Scientist: The target is a helix-turn-helix protein from Eubacteriales, and the binder is a nanobody.

The target sequence is MPVFRVPKRNNYTVMSNVHLRDPNLSLKAKGLLSYMLSNPDDWDYSIRGLASQNRDGLDSVRTGLKELEAHHYLKREKVRDAQGHIIDYDYQIFEQPFS

The starting nanobody is EVQLVESGGGVVQPGRSLRLSCAASGFELEYYMMHWVRQAPGKGLEWIGNIDFLDVTNYNPSLKSLVTISRDDSTNTLYLQMNSLRAEDTAIYYCAKNRGSRLGPGGGDYFGYWGKGTLVTVSS

Modelled complex:
């Protein structure tokens, strides 16, 4: 039952093959999701960090994230102020498509 | 240094349209959620809407049919298109940047940086 809580600095990640074998995802989307899943569970993702830590530009990261959202590997949750205005989004990633 | 400079304000007649600009420097605005906010004379701040790094927009329901937010990443400029202007749209218009660009719970601090504003006066 041991889970891998090892930081990515230990040179490997154990991950589900679901997204890797999904014929509806591009290699970009598979790569982006794999990279994000290789981080610790409590690691904060920044869009600038995703773009700057890889050879991909911001447009490439955006395209990958939009594809993951369309195929239910990324879920967007609204953050509202006291007046109900959407002032931010919380994003969740999944190892397999949510329903 | 983060700077936001609004422009395009002025005197316009009711029923007309106007596009405001917000030039950003010191950061790439495309990485952040950006907001438009206004303050009418003697009133508090009113949130107009925003645009995030995925081009998803949200609007104050009372203004939704009258405004459109967009950005041009090549010029690092945020826009507010206002249509069918009314006298109550007279205000100082500000653009604002959330402090951080984050994925996951507990996003960044909201409205961390502001411009000086641009005055729009709607009068006949």
């Amino acid at each position: 039952m041991p889970v891998f809580r090892v930081p990515k600095r230990n040179n490997y990640t154990v991950m589900s093959n679901v997204h890797l074998r999904d014929p509806n995802l591009s290699l970009k989307a598979k790569g982006l999701l794999s990279y994000m899943l290789s981080n610790p569970d409590d690691w904060d993702y920044s869009i600038r960090g995703l773009a700057s830590q890889n050879r991909d530009g911001l447009d490439s990261v955006r395209t990958g994230l939009k594809e993951l959202e369309a195929h239910h590997y990324l879920k967007r949750e609204k953050v509202r102020d006291a007046q109900g205005h959407i002032i931010d989004y919380d994003y969740q990633i999944f190892e397999q498509p949510f329903s | 240094e983060v700077q936001l400079v609004e422009s395009g304000g002025g005197v316009v007649q009711p029923g007309r349209s106007l596009r405001l600009s917000c030039a950003a420097s010191g950061f790439e605005l495309e990485y952040y959620m950006m907001h438009w906010v206004r303050q009418a004379p003697g009133k508090g701040l009113e949130w107009i809407g925003n645009i995030d790094f995925l081009d998803v927009t949200n609007y104050n329901p009372s203004l939704k049919s009258l405004v459109t937010i967009s950005r041009d990443d090549s010029t690092n400029t945020l826009y507010l298109q206002m249509n069918s202007l009314r006298a109550e749209d007279t205000a100082i218009y500000y653009c604002a940047k959330n402090r951080g660009s984050r994925l996951g719970p507990g996003g960044g601090d909201y409205f961390g940086y502001w411009g000086k504003g641009t005055l729009v006066t709607v009068s006949s």

Where is the site?

Colleague: It spans helices, strands and a loop of the target. Numbering runs sequentially along each chain, without an antibody scheme. All structures and effects here come from comparing computed models, not from measurements.

Scientist: With the starting nanobody as the reference, what does D52L in CDR2 do?

Colleague: Computed binding goes down sharply. D52 rests against target Y89 and hydrogen-bonds to Y91, whereas the mutant has no reliable placement. Leucine cannot make that bond, so polarity probably matters here.

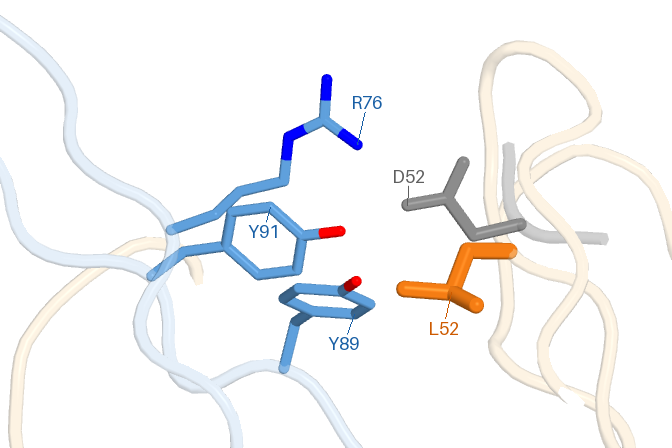
D52L near target R76, Y89 and Y91, with the old side chain gray, the new one orange and target residues blue. Only one of the repeated predictions is pictured each time, with dashes for its possible hydrogen bonds; the text counts only contacts that most of the models share.

Scientist: And L103N, in CDR3?

Colleague: Predicted binding is about the same, so the reference stays. L103 pairs its backbone with target Y45 and touches Y45, I47 and Y91. Asparagine holds no lasting contact, and binder Y110 leaves target D88. The contacts don't explain why this costs so little.

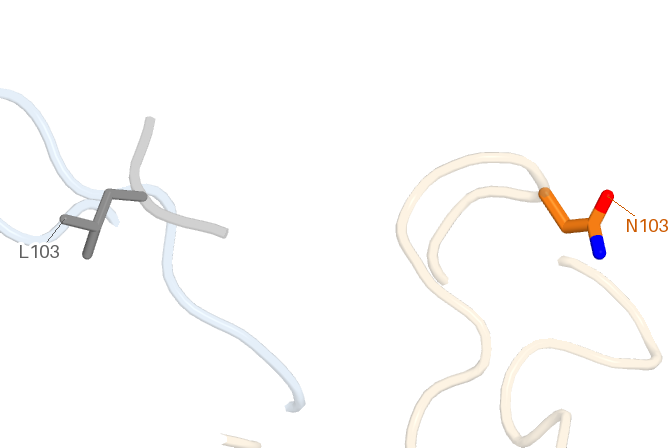
L103N, with the old binder laid onto the new pose and no target residue near enough to draw.

Scientist: What about V56T in CDR2?

Colleague: It is predicted to bind better and becomes the reference. Valine lies against target R76 and Y89, while threonine, similar in size but bearing a hydroxyl, hydrogen-bonds to R76. Other gains may help too: binder F53 reaches target L65, binder F111 meets target I87, and binder S101 forms a backbone bond with target I47.

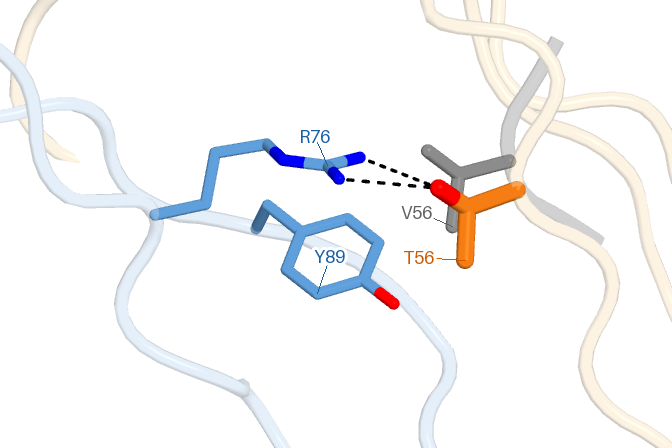
V56T with target R76 and Y89.

Scientist: Carrying T56 forward, how does H35V in CDR1 fare?

Colleague: Computed binding goes down. Histidine touches target I87, which the shorter valine apparently cannot reach. CDR3 also loses its backbone bond to target I47 and packing against Y45 and D88.

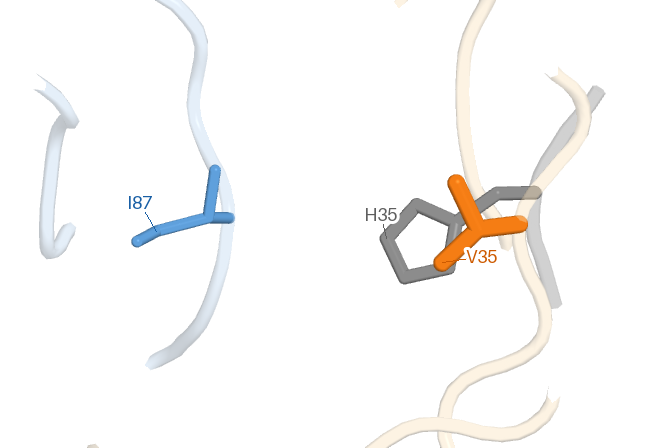
H35V with target I87.

Scientist: What happens with N58V in CDR2?

Colleague: This mutant is predicted to bind far worse. N58 sits against target I86 and hydrogen-bonds to Y89; with valine, the docking becomes uncertain. The amide's hydrogen bond is a plausible missing piece.

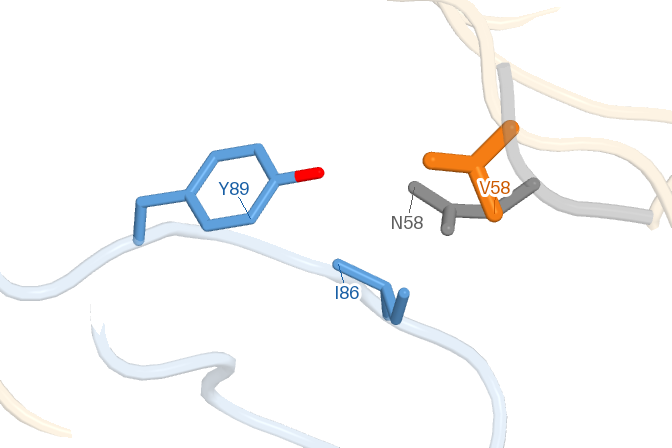
N58V with target I86 and Y89.

Scientist: And N98R in CDR3?

Colleague: It lowers computed binding. N98 hydrogen-bonds to the backbone of target I87, but the longer arginine only grazes I87 and D88. CDR3 also loses backbone bonds to target Y45 and I47.

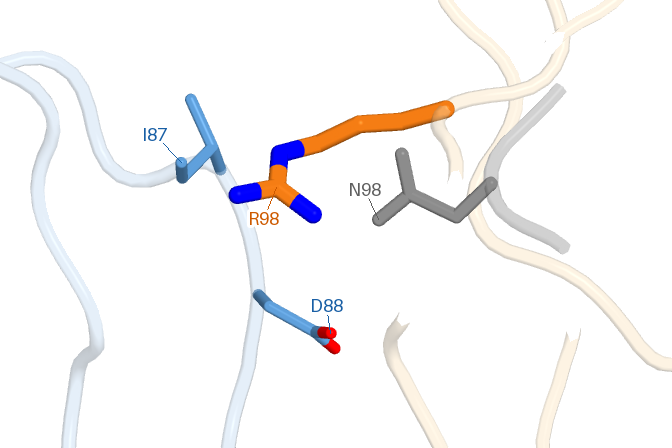
N98R with target I87 and D88.

Scientist: How about N98L at the same position?

Colleague: That is also predicted to bind worse. Leucine makes no stable contact, and although binder H35 picks up a bond to the target's I87 backbone, CDR3 loses contacts with target I47 and L50. Both mutants suggest that a compact polar side chain fits here.

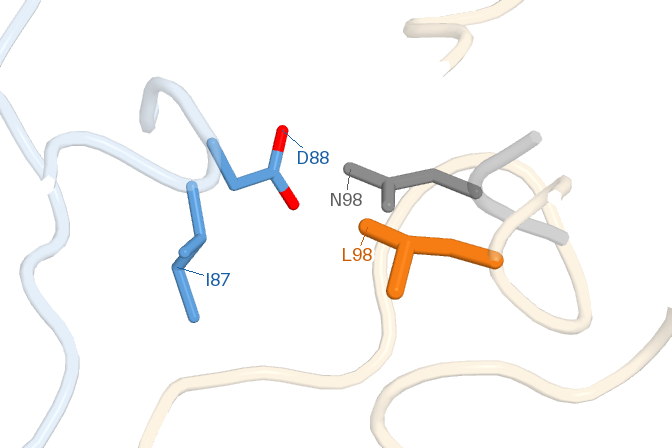
N98L with target I87 and D88.

Scientist: What does M33N in CDR1 do?

Colleague: Computed binding falls steeply. Methionine lies along target D88 and Y89, and the mutant yields no trustworthy arrangement. Asparagine is probably too short and polar to fill that space.

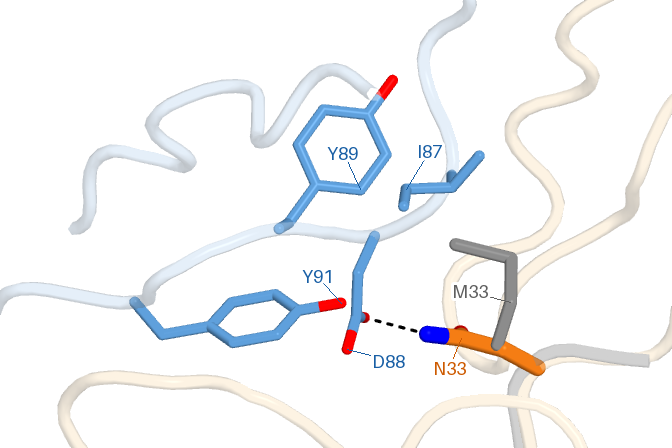
M33N with target I87, D88, Y89 and Y91.

Scientist: And L54M in CDR2?

Colleague: Computed binding goes up, making this the reference. Leucine touches target K66 and R76; methionine keeps both and adds L65 and Y91. Its longer, flexible chain seems to fit better between helix and strand.

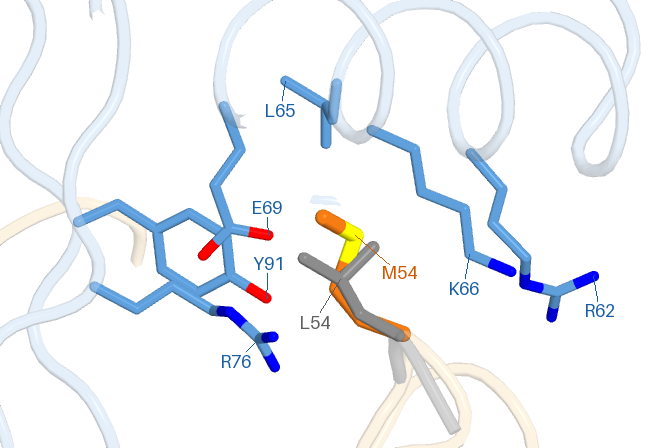
L54M with target R62, L65, K66, E69, R76 and Y91.

Scientist: With M54 and T56 in place, what about S101Q in CDR3?

Colleague: The mutant is predicted to bind worse. Serine's backbone bond with target I47 gives way to simple packing, and binder F111 leaves target I87. The larger side chain may shift the loop out of bonding position.

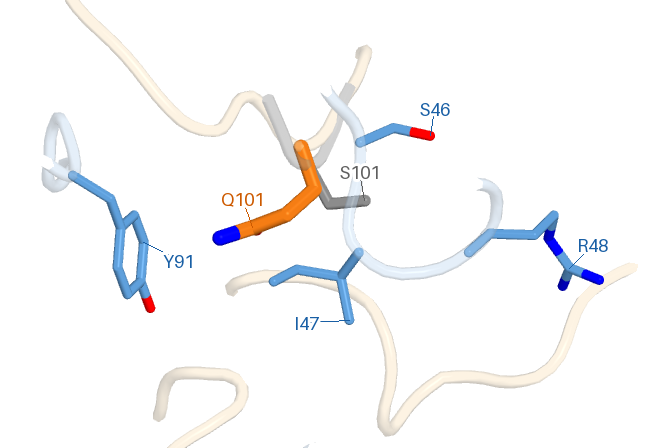
S101Q with target S46, I47, R48 and Y91.

Scientist: How does E30R in CDR1 turn out?

Colleague: There is a large drop in computed binding. E30 forms a salt bridge with target R62. Arginine still touches target L58 and bonds to R62 through its backbone, but the charge pairing is gone, which likely accounts for much of the loss.

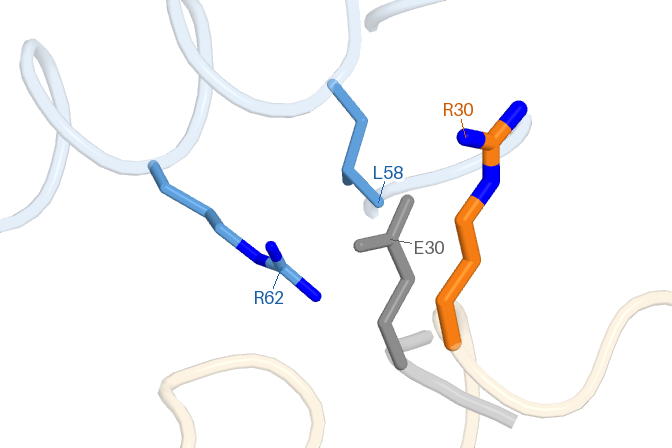
E30R with target L58 and R62.

Scientist: What about L103I in CDR3?

Colleague: Predicted binding goes down. In this reference, leucine contacts target Y45, S46, I47, L50 and Y91. Isoleucine retains only the backbone bond to Y45 and packing against Y91. Yet asparagine sheds its contacts without penalty in the starting design, so lost packing is an incomplete explanation.

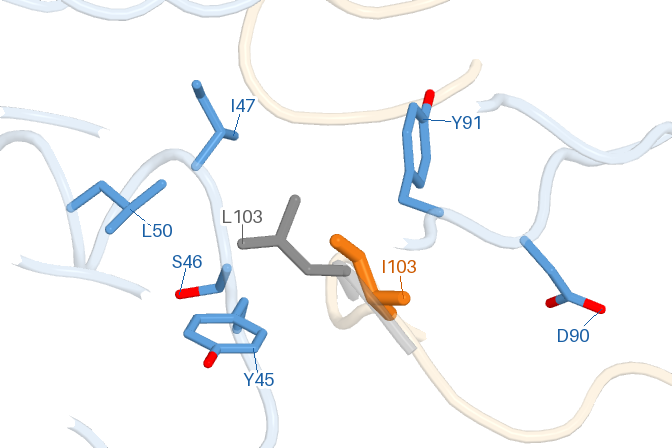
L103I with target Y45, S46, I47, L50, D90 and Y91.

Scientist: And F53D in CDR2?

Colleague: It is predicted to bind much worse. F53 nestles among target I47, L58, R62 and L65, while the mutant cannot be placed with confidence. This largely hydrophobic patch presumably suits a small charged group poorly.

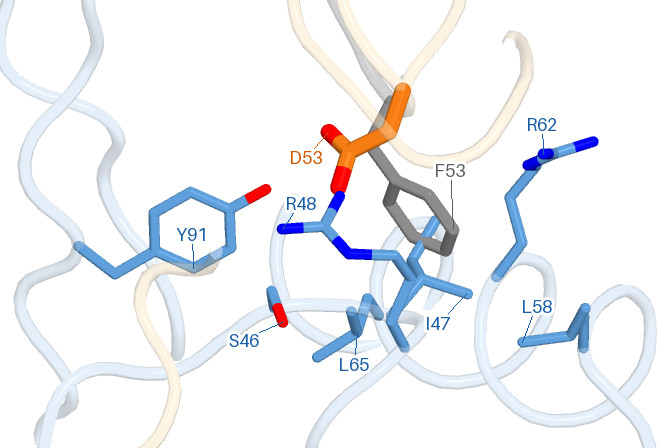
F53D with target residues including I47, L58, R62 and L65.

Scientist: What does M54E in CDR2 give?

Colleague: Far lower computed binding. Methionine's contacts with target L65, K66, R76 and Y91 give way to an uncertain complex. Despite the nearby positive charges, this position seems to need nonpolar packing, which leucine and methionine both offer.

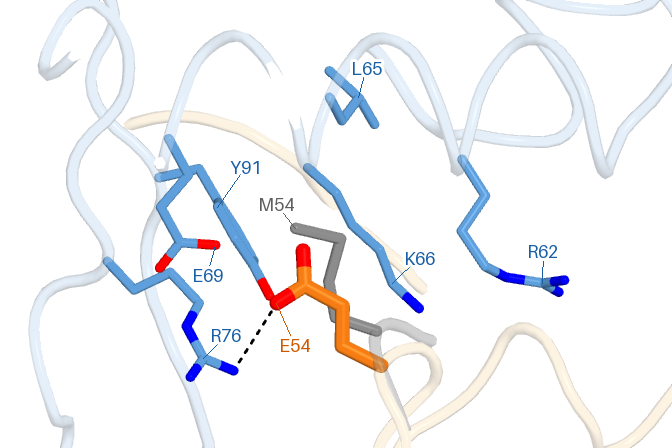
M54E with target R62, L65, K66, E69, R76 and Y91.

Scientist: How about S101K in CDR3?

Colleague: Computed binding goes down a long way. The backbone bond to target I47 disappears, lysine finds no steady partner, and binder R102 loses its salt bridge with target D44. As with glutamine, a long side chain may displace the loop.

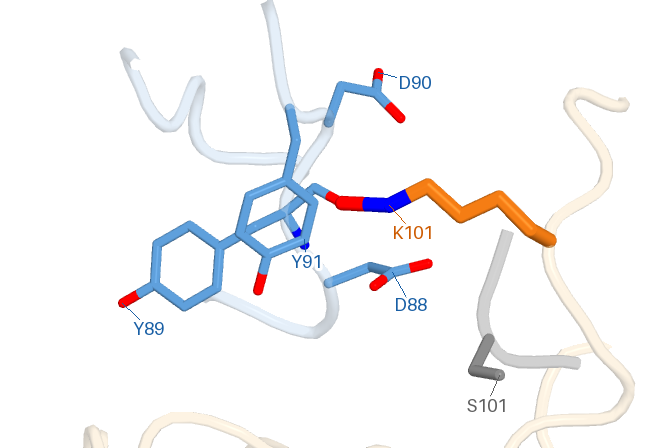
S101K, with the old binder laid onto the new pose, near target D88, Y89, D90 and Y91.

Scientist: And G104I, in the same loop?

Colleague: The prediction is worse binding. Glycine only brushes target D90 and Y91, and isoleucine has no persistent contact. Binder F53 also loses packing against target L58 and R62, so glycine may matter through the loop shape it permits.

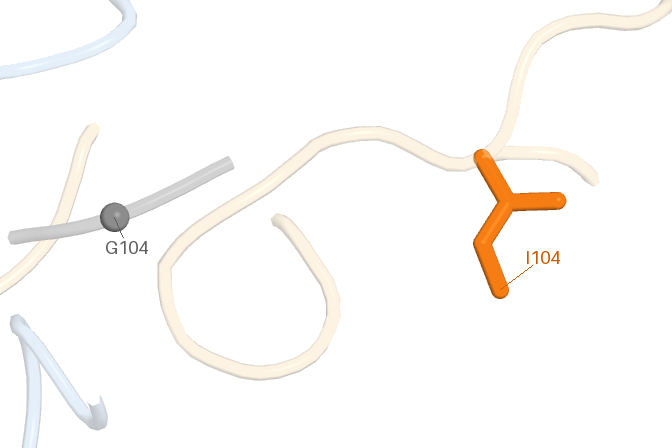
G104I, with the old binder laid onto the new pose and no target residue near enough to draw.

Scientist: What happens with Y31V in CDR1?

Colleague: This mutant is predicted to bind better and takes over as the reference. Tyrosine touches target I47, R48 and L58, while valine keeps just I47 and L58. A compact side chain may suit that hydrophobic pair, though the contacts alone don't explain the gain, since CDR3 also loses some.

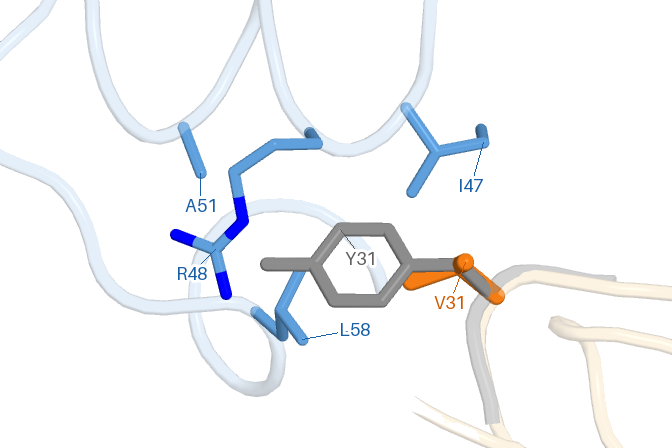
Y31V with target I47, R48, A51 and L58.

Scientist: Keeping V31 as well, what about F53Y in CDR2?

Colleague: Computed binding drops heavily. The backbone bond to target R62 survives, but the ring leaves I47, L58, V61, R62 and L65 and lies against Y91. The added hydroxyl is probably hard to accommodate in that nonpolar patch.

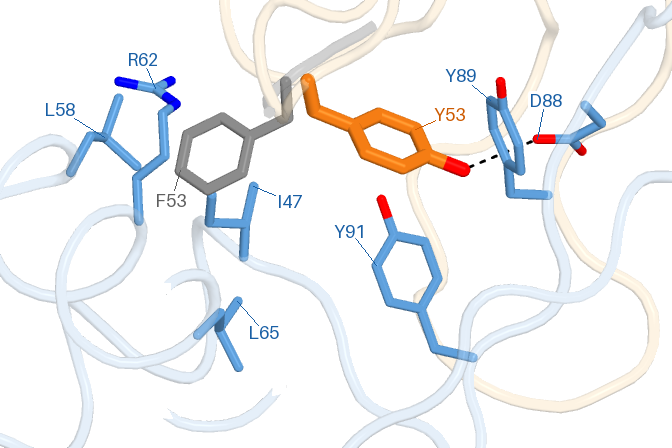
F53Y with target residues including I47, L58, R62, L65 and Y91.

Scientist: And V31W in CDR1?

Colleague: It is predicted to bind far worse. Tryptophan touches target I47 and L58 just as valine does, but binder F53 loses target L58 and V61, and binder M33 loses target I87. The bulky ring may disturb its neighbors, consistent with valine also outdoing tyrosine.

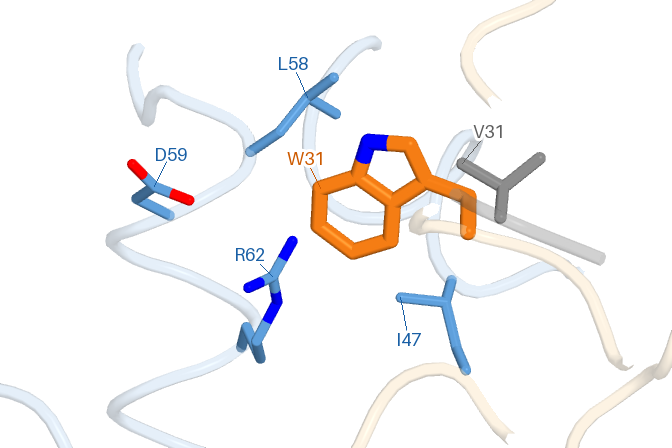
V31W with target I47, L58, D59 and R62.

Scientist: Which design is best overall?

Colleague: The one carrying Y31V, L54M and V56T, which is predicted to bind far better than the start and has a confidently modelled interface.

Its sequence is EVQLVESGGGVVQPGRSLRLSCAASGFELEVYMMHWVRQAPGKGLEWIGNIDFMDTTNYNPSLKSLVTISRDDSTNTLYLQMNSLRAEDTAIYYCAKNRGSRLGPGGGDYFGYWGKGTLVTVSS

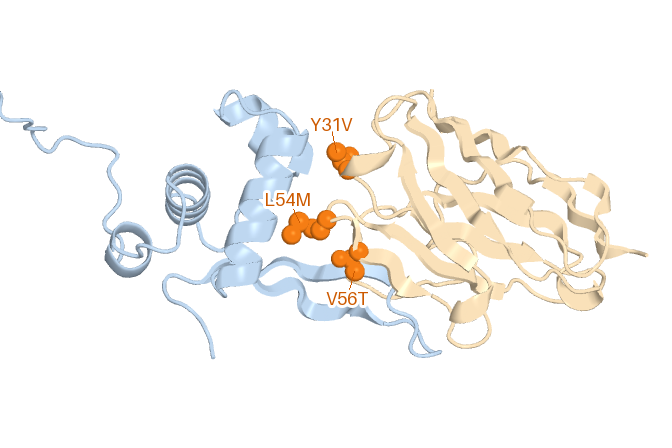
The final complex, with the target pale blue, the binder pale orange and the side chains changed from the start as orange spheres.

Scientist: So what does this target want from a binder?

Colleague: The predictions favor nonpolar side chains against its helices: phenylalanine at binder position 53, flanked by a compact valine at 31 and a flexible methionine at 54. Along the strands and loop, they favor M33 and H35 for packing, together with short polar side chains. Binder D52 and T56 engage target R76, binder N58 bonds to target Y89, and binder N98 bonds to the backbone of target I87. An acidic residue at binder position 30 complements target R62, and CDR3 fares better with small residues at 101 and 104.

They argue against adding polarity at 53, putting an acid at 54, reversing the charge at 30, placing a bulky ring at 31, shortening 33 or 35, and replacing the hydrogen-bonding groups at 52, 58 or 98 with hydrocarbon.